Mutating a minibinder against a RelE/ParE family toxin

The target is a type II toxin-antitoxin system RelE/ParE family toxin from a Flavobacteriales bacterium.

Target sequence: MTLEVSTSARQRLLGIWKRIRDGSSVERAEKVEERLLLRANELLAEPLKGPPEPHLAELNEGHRFLLLGRYKIIYRIIGEVIHITDFFDTKQHPSRMRG

Starting binder sequence: SKKTKELYEKEKKKILEAVAKEPLEVKILSFSFFIANLRGVKAIMKEQSPEEASEEFNIMNQVIKDLMEEKKKAIKELAAQ

Predicted starting complex, target first:
């Protein structure tokens, strides 16, 4: 199994990082980023750990999520590759979630 | 082995080249992603073969260390702006 982060998800993580830096500190932004990436790495050993994501169920593409605080890590599995499609802030409306 | 070291150095070089002209925030994130990826692969290899550290683990550790230093440089540079 390998783990790949989509361009869209990279942009979301950068946005989260910048927002935390601006509202708190670079040190805090780094800590949250590190925790999100460590959480995502759990999928390498346990790819089915996250439950199905109900807000993306209509796509029928097998989206799942992991929680870390207020954030969801949205992913799906295609063959031997785990695709992270979003780092979603649950304070945002679910329609903004990316698959 | 020499072939294993060359593979990891090639990948490290690709990473450094890919982000060379990116904004500092993008560099920092890219380094974080590659470090996390190497740490994840190490953890899987250790779980599947829990023997003592191999030369491959040592090479991976050195690459992680090098990328962490690059990330620290980028953070310091960002703070100087």

All structures and binding effects described here are computed rather than measured.

1. Can I make the binder mutation S32N without worrying about losing binding? No, binding is predicted to drop. Ser32, in the binder's second helix, rests against the target's Glu33 and hydrogen-bonds to it. Asn32 bonds to both Glu30 and Glu33 of the target, but binder Lys71, while now touching target Glu30, loses its salt bridge to Glu33, and binder Leu29 leaves target Leu14. These losses may outweigh the gains. The starting design remains the running best.

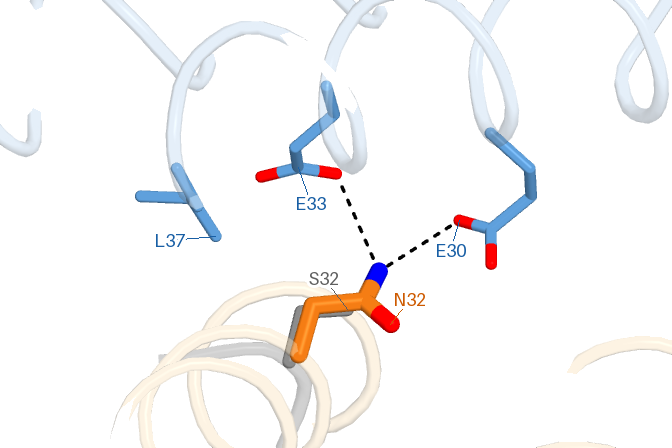
S32N beside target Glu30, Glu33 and Leu37, with the old side chain in gray, the new one in orange and target residues in blue. Throughout, dashed lines are the polar contacts of just the one model drawn; the text counts only contacts that most of the models share.

2. What effect does A36I have on binding to the target? An unfavourable one: modelled binding suffers. Binder Ala36, in helix 2, sits against target Leu37 and makes a backbone hydrogen bond to target Asn41. Isoleucine touches both and reaches target Leu3, but the hydrogen bond disappears and binder Ile44 loses target Ala45. The branched side chain probably props apart surfaces that alanine lets close. Ala36 stays.

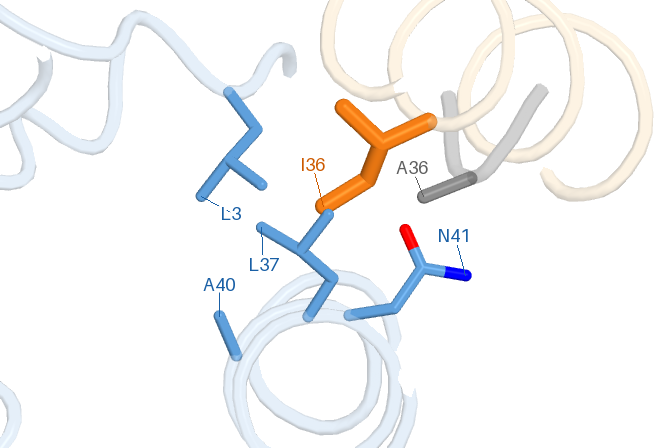
A36I among target Leu3, Leu37, Ala40 and Asn41.

3. Does the I28Y variant still hold onto the target as well as before? No, it is predicted to hold on far less well. Binder Ile28, in helix 2, lies against target Trp17. The tyrosine variant cannot be placed reliably on the target, so its contacts are unknown, though a long ring with a polar tip may not fit beside the tryptophan. Ile28 is kept.

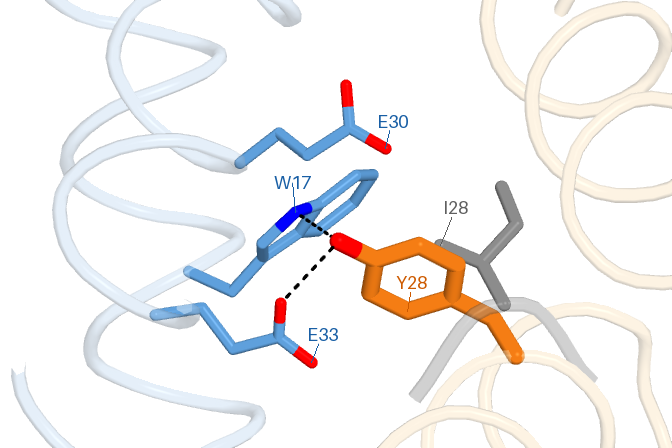
I28Y with target Trp17, Glu30 and Glu33.

4. Does the F33R variant retain less affinity for the target than the running best? Yes, its predicted affinity is much lower. Binder Phe33, in helix 2, presses against target Val5 and Arg10. No dependable arrangement emerges for the variant. A plausible cause is that arginine brings a positive charge onto a largely nonpolar patch, next to the target's own arginine. The mutation is dropped.

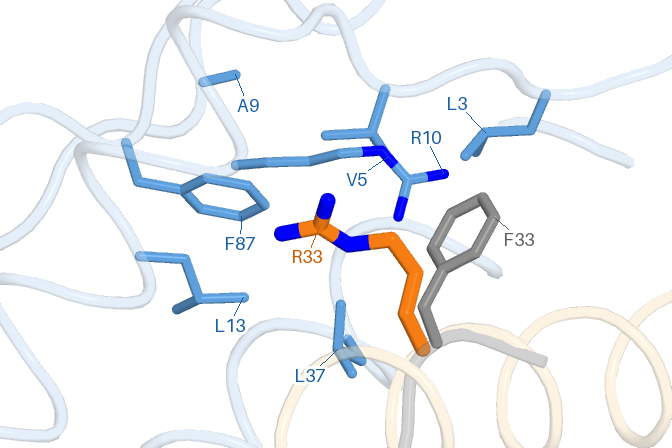
F33R laid onto the earlier design's pose, with target residues including Val5, Arg10, Leu13 and Leu37.

5. Does the K71R variant bind the target less or more avidly than the running best? Far less avidly, by prediction. Binder Lys71, in helix 3, forms salt bridges with target Glu30 and Glu33. Arginine preserves the charge, yet the variant's position on the target becomes uncertain. Its broader, flat tip may suit this space poorly, but there are no contacts to confirm that. Lys71 stays.

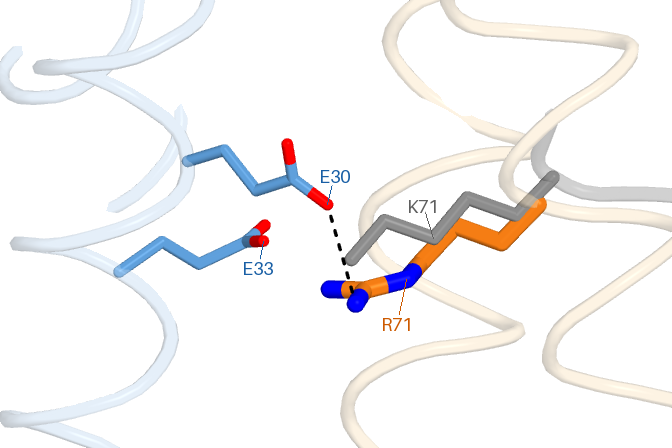
K71R beside target Glu30 and Glu33.

6. Could V26T weaken the interaction with the target? Unlikely; it is predicted to strengthen it. At this position in binder helix 2, valine and the similarly shaped but more polar threonine both only graze target Leu14. The difference appears next door, where binder Glu25 gains a salt bridge to target Lys18, so the benefit may be indirect. V26T is carried into the running best.

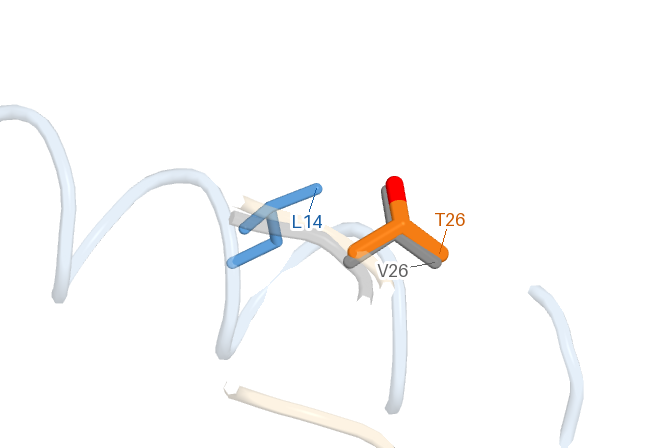
V26T near target Leu14.

7. Can I introduce M68E without putting binding at risk? No, computed binding falls sharply. Neither methionine nor glutamate at this site in binder helix 3 keeps in touch with the target, so the contacts do not explain the result. Replacing a nonpolar side chain with a charged one might unsettle the binder's own fold. Met68 is retained.

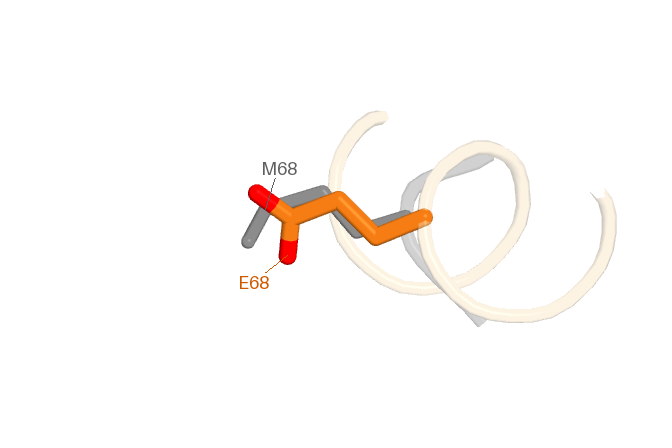
M68E, with no target residue close enough to be drawn.

8. How would you characterise the effect of E47I on binding? As neutral: predicted binding is essentially unaltered. Binder Glu47, in helix 2, only brushes target Ala45, and isoleucine makes no lasting contact. So marginal a touch seems to contribute little. The running best keeps Glu47.

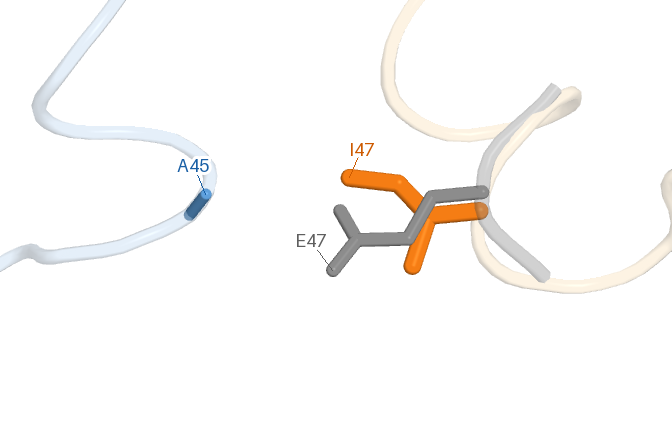
E47I near target Ala45.

9. Does the F33Y variant grip the target as well as the running best does? No, its modelled grip is far weaker. In the running best, binder Phe33 nestles among target Val5, Arg10, Leu13 and Leu37. Tyrosine adds only a hydroxyl, yet the variant has no trustworthy placement. This mostly hydrophobic pocket probably lacks either the room or a hydrogen-bond partner for that group. The mutation is set aside.

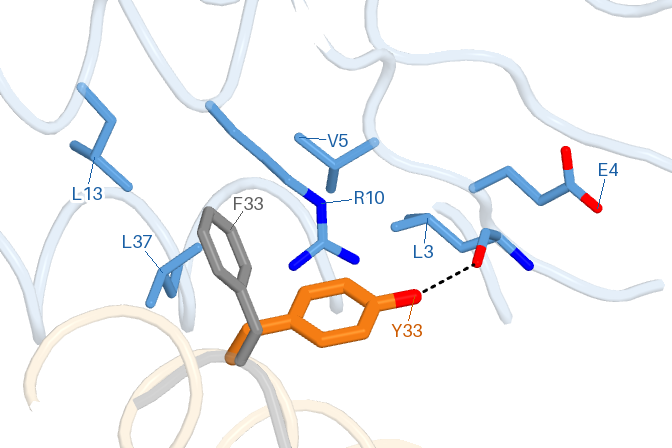
F33Y among target residues including Val5, Arg10, Leu13 and Leu37.

10. Does A79K leave the binder with less affinity than the running best? No, it is predicted to have more. Ala79, in binder helix 3, has no stable contact with the target. The longer lysine lies against target Val26 and forms a salt bridge with target Glu27. Its hydrocarbon stem suits the valine and its charged tip the glutamate, which likely accounts for the gain. A79K joins V26T in the running best.

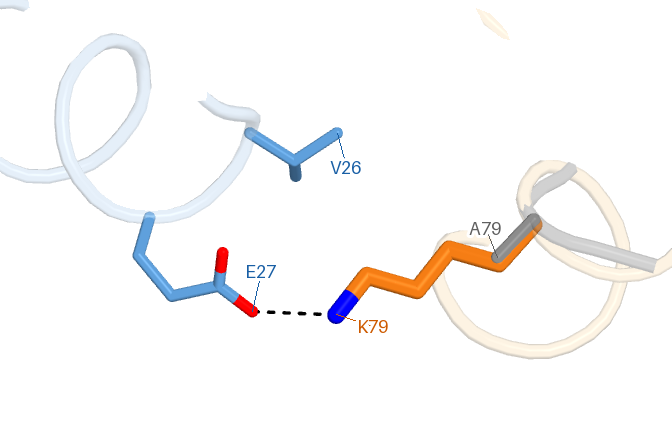
A79K beside target Val26 and Glu27.

11. Is binding less or more avid with F33I? More avid, according to the computation. Binder Ile33 keeps the contacts with target Val5, Arg10 and Leu37 but gives up Leu13. Binder Leu29 now reaches target Arg10, while binder Lys71 loses its salt bridge to target Glu33. A compact, wholly nonpolar side chain may settle into this pocket more easily than phenylalanine, without the polarity or length of tyrosine and arginine. F33I is carried forward.

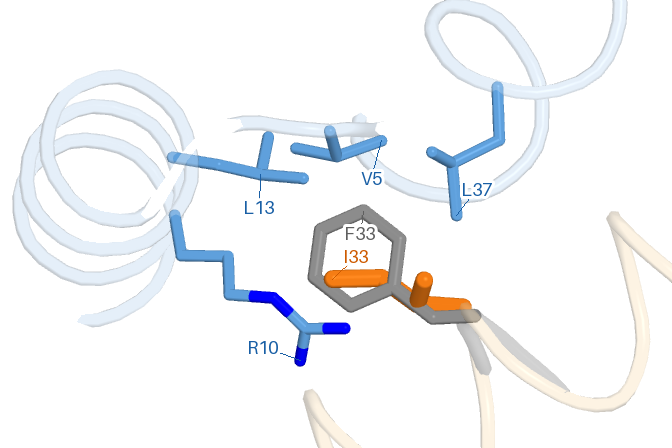
F33I among target Val5, Arg10, Leu13 and Leu37.

12. Could T4F loosen the interaction with the target? Probably not; it is expected to stay similar. Position 4 lies in the binder's first helix, where neither threonine nor phenylalanine engages the target. An added aromatic ring presumably offers little with no partner across the interface. Thr4 stays.

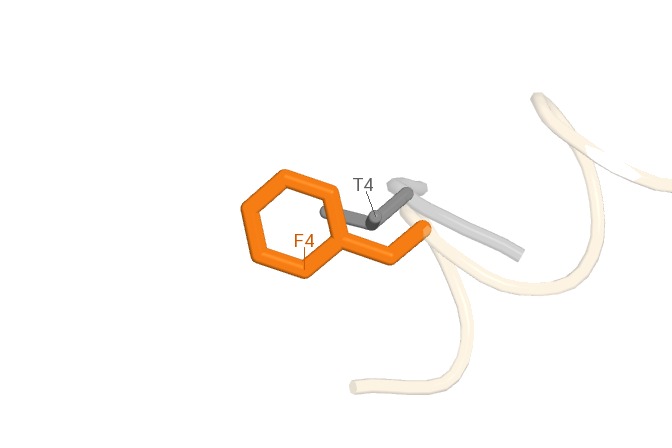
T4F, with no target residue near enough to appear.

13. Can I order the L29W variant without fear of losing binding? No, a large loss is predicted. Binder Leu29, in helix 2, is surrounded by target Arg10, Leu13, Leu14 and Glu33. With tryptophan there, the complex cannot be modelled with confidence. The likeliest reading is that the bulky double ring overfills a space that leucine fits well. Leu29 is kept.

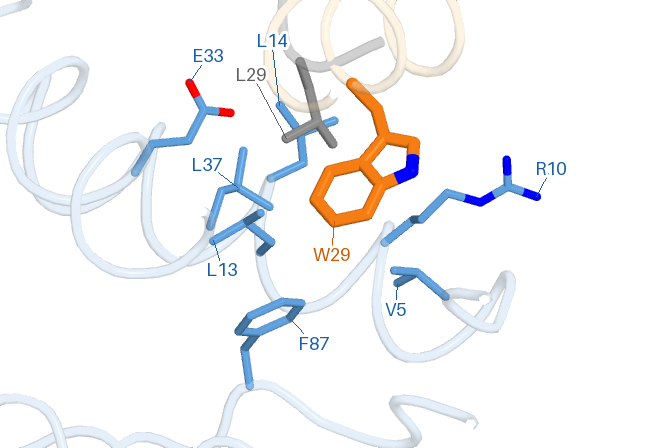
L29W with target residues including Arg10, Leu13, Leu14 and Glu33.

14. How does S32R affect binding to the target? Very unfavourably: predicted binding suffers badly. Binder Ser32 hydrogen-bonds to target Glu33, whereas arginine leans on that glutamate and forms a salt bridge with it. However, binder Glu25 loses its packing against target Trp17 and Lys18 and its salt bridge to target Arg21. Making room for the long side chain may shift helix 2, so that a good local charge pair costs more elsewhere. Ser32 stays.

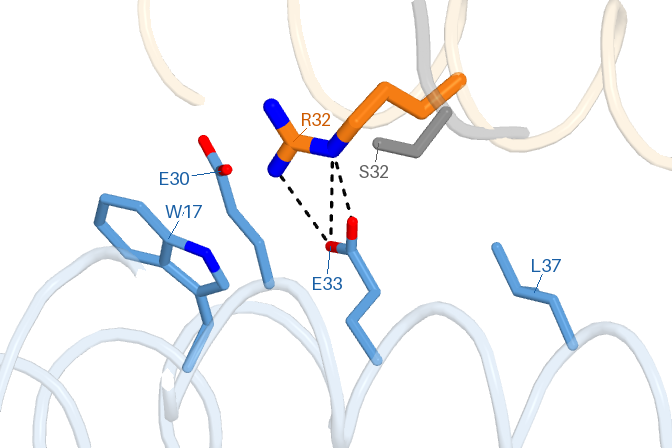
S32R with target Trp17, Glu30, Glu33 and Leu37.

15. Does the R39K variant hold onto the target as well as before? Yes, about as well in the prediction. Binder Arg39, in helix 2, pairs with target Glu34 in the starting design but has no steady partner in the running best. Lysine restores that salt bridge and touches target Leu38, and binder Asn37 gains a hydrogen bond to target Asn41. Meanwhile, binder Ile28 leaves target Trp17 and binder Ala36 loses its backbone bond to target Asn41. Gains and losses appear to cancel, and the mutation is not adopted.

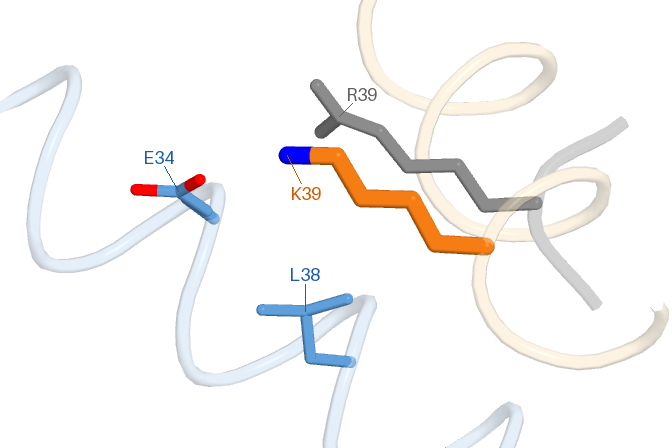
R39K beside target Glu34 and Leu38.

16. Does S32N, made this time on the current running best, lower affinity for the target? No, computed affinity is about the same. Binder Asn32 again hydrogen-bonds to target Glu30 as well as Glu33. Binder Lys71 gains packing against target Glu30 and binder Ile75 against target Val26, while binder Leu29 loses target Glu33. The salt bridge that this mutation breaks in trial 1 is already absent, which may be why it is tolerated here. The running best keeps serine.

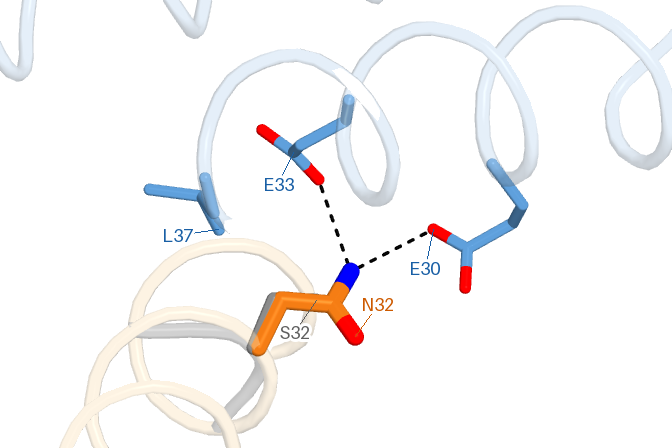
S32N with target Glu30, Glu33 and Leu37.

17. Does the F34L variant bind less or more avidly than the running best? About equally avidly, as modelled. Although it follows Ile33 in binder helix 2, position 34 makes no persistent target contact as either phenylalanine or leucine. Leucine may preserve whatever hydrophobic role the ring has within the binder. Phe34 is retained.

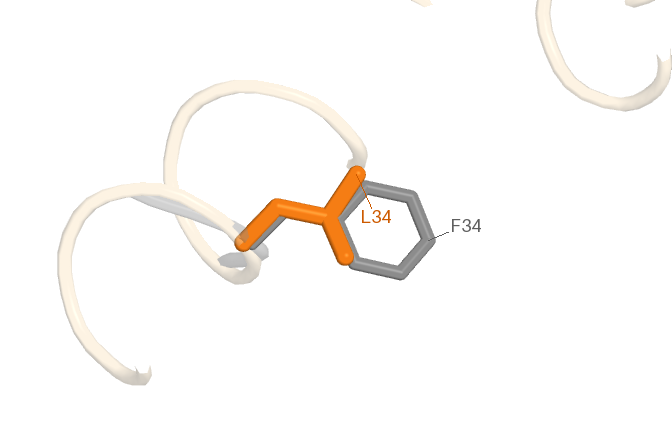
F34L, with no target residue within drawing range.

18. Could I44T weaken the binder's hold on the target? Unlikely; it is predicted to stay similar. Binder Ile44, in helix 2, rests on target Leu44 and Ala45, and the smaller, more polar threonine lets go of both. This suggests that the patch adds little, since a visible contact need not be an important one. The running best is unchanged.

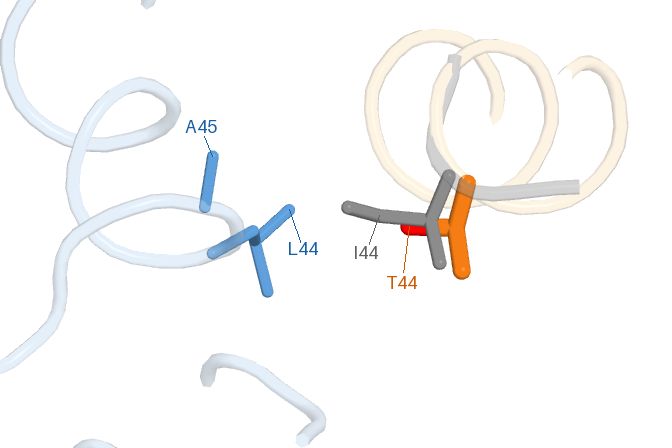
I44T beside target Leu44 and Ala45.

19. Can I make N37S without sacrificing binding? Yes, binding is expected to hold steady. Binder Asn37, in helix 2, just skims target Leu3, and the shorter serine has no regular contact, so there is apparently little to lose. The mutation is not carried forward.

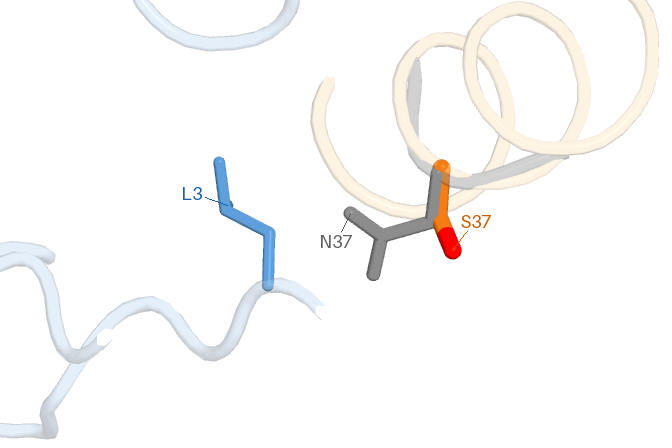
N37S near target Leu3.

The best design overall is V26T+F33I+A79K. It is predicted to bind far better than the starting design, and its interface is modelled with confidence.

Final binder sequence: SKKTKELYEKEKKKILEAVAKEPLETKILSFSIFIANLRGVKAIMKEQSPEEASEEFNIMNQVIKDLMEEKKKAIKELKAQ

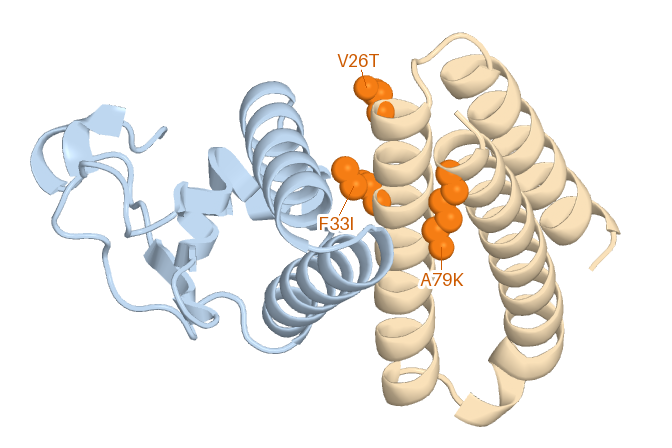
The whole final complex, with the target in pale blue, the binder in pale orange and the side chains that differ from the start as orange spheres.

Against this target, the predictions favour modestly sized nonpolar side chains along binder helix 2. Ile28 meets target Trp17, Leu29 and Ile33 cover the surface around target Val5, Arg10, Leu13, Leu14 and Leu37, and the small Ala36 permits a backbone hydrogen bond to target Asn41. Binder position 32 suits a small hydrogen-bonding residue facing target Glu33, with serine the safer choice and asparagine tolerated only in the later design. From binder helix 3, Ile75 and Leu78 rest on target Glu30 and Trp17 respectively, though neither is tested by mutation.

Around this core, the predictions favour complementary charges: binder Glu25 opposite target Arg21, binder Lys71 opposite target Glu30, and binder Lys79 opposite target Glu27. They also prefer threonine to valine at binder position 26. The mutations tried at binder positions 4, 34, 37, 39, 44 and 47 make little difference.

For predicted binding, the changes to avoid in the binder are bulky replacements at positions 28, 29, 32 and 36, a long polar or charged side chain at 33, arginine in place of Lys71, and glutamate in place of Met68, even though that methionine has no steady contact with the target.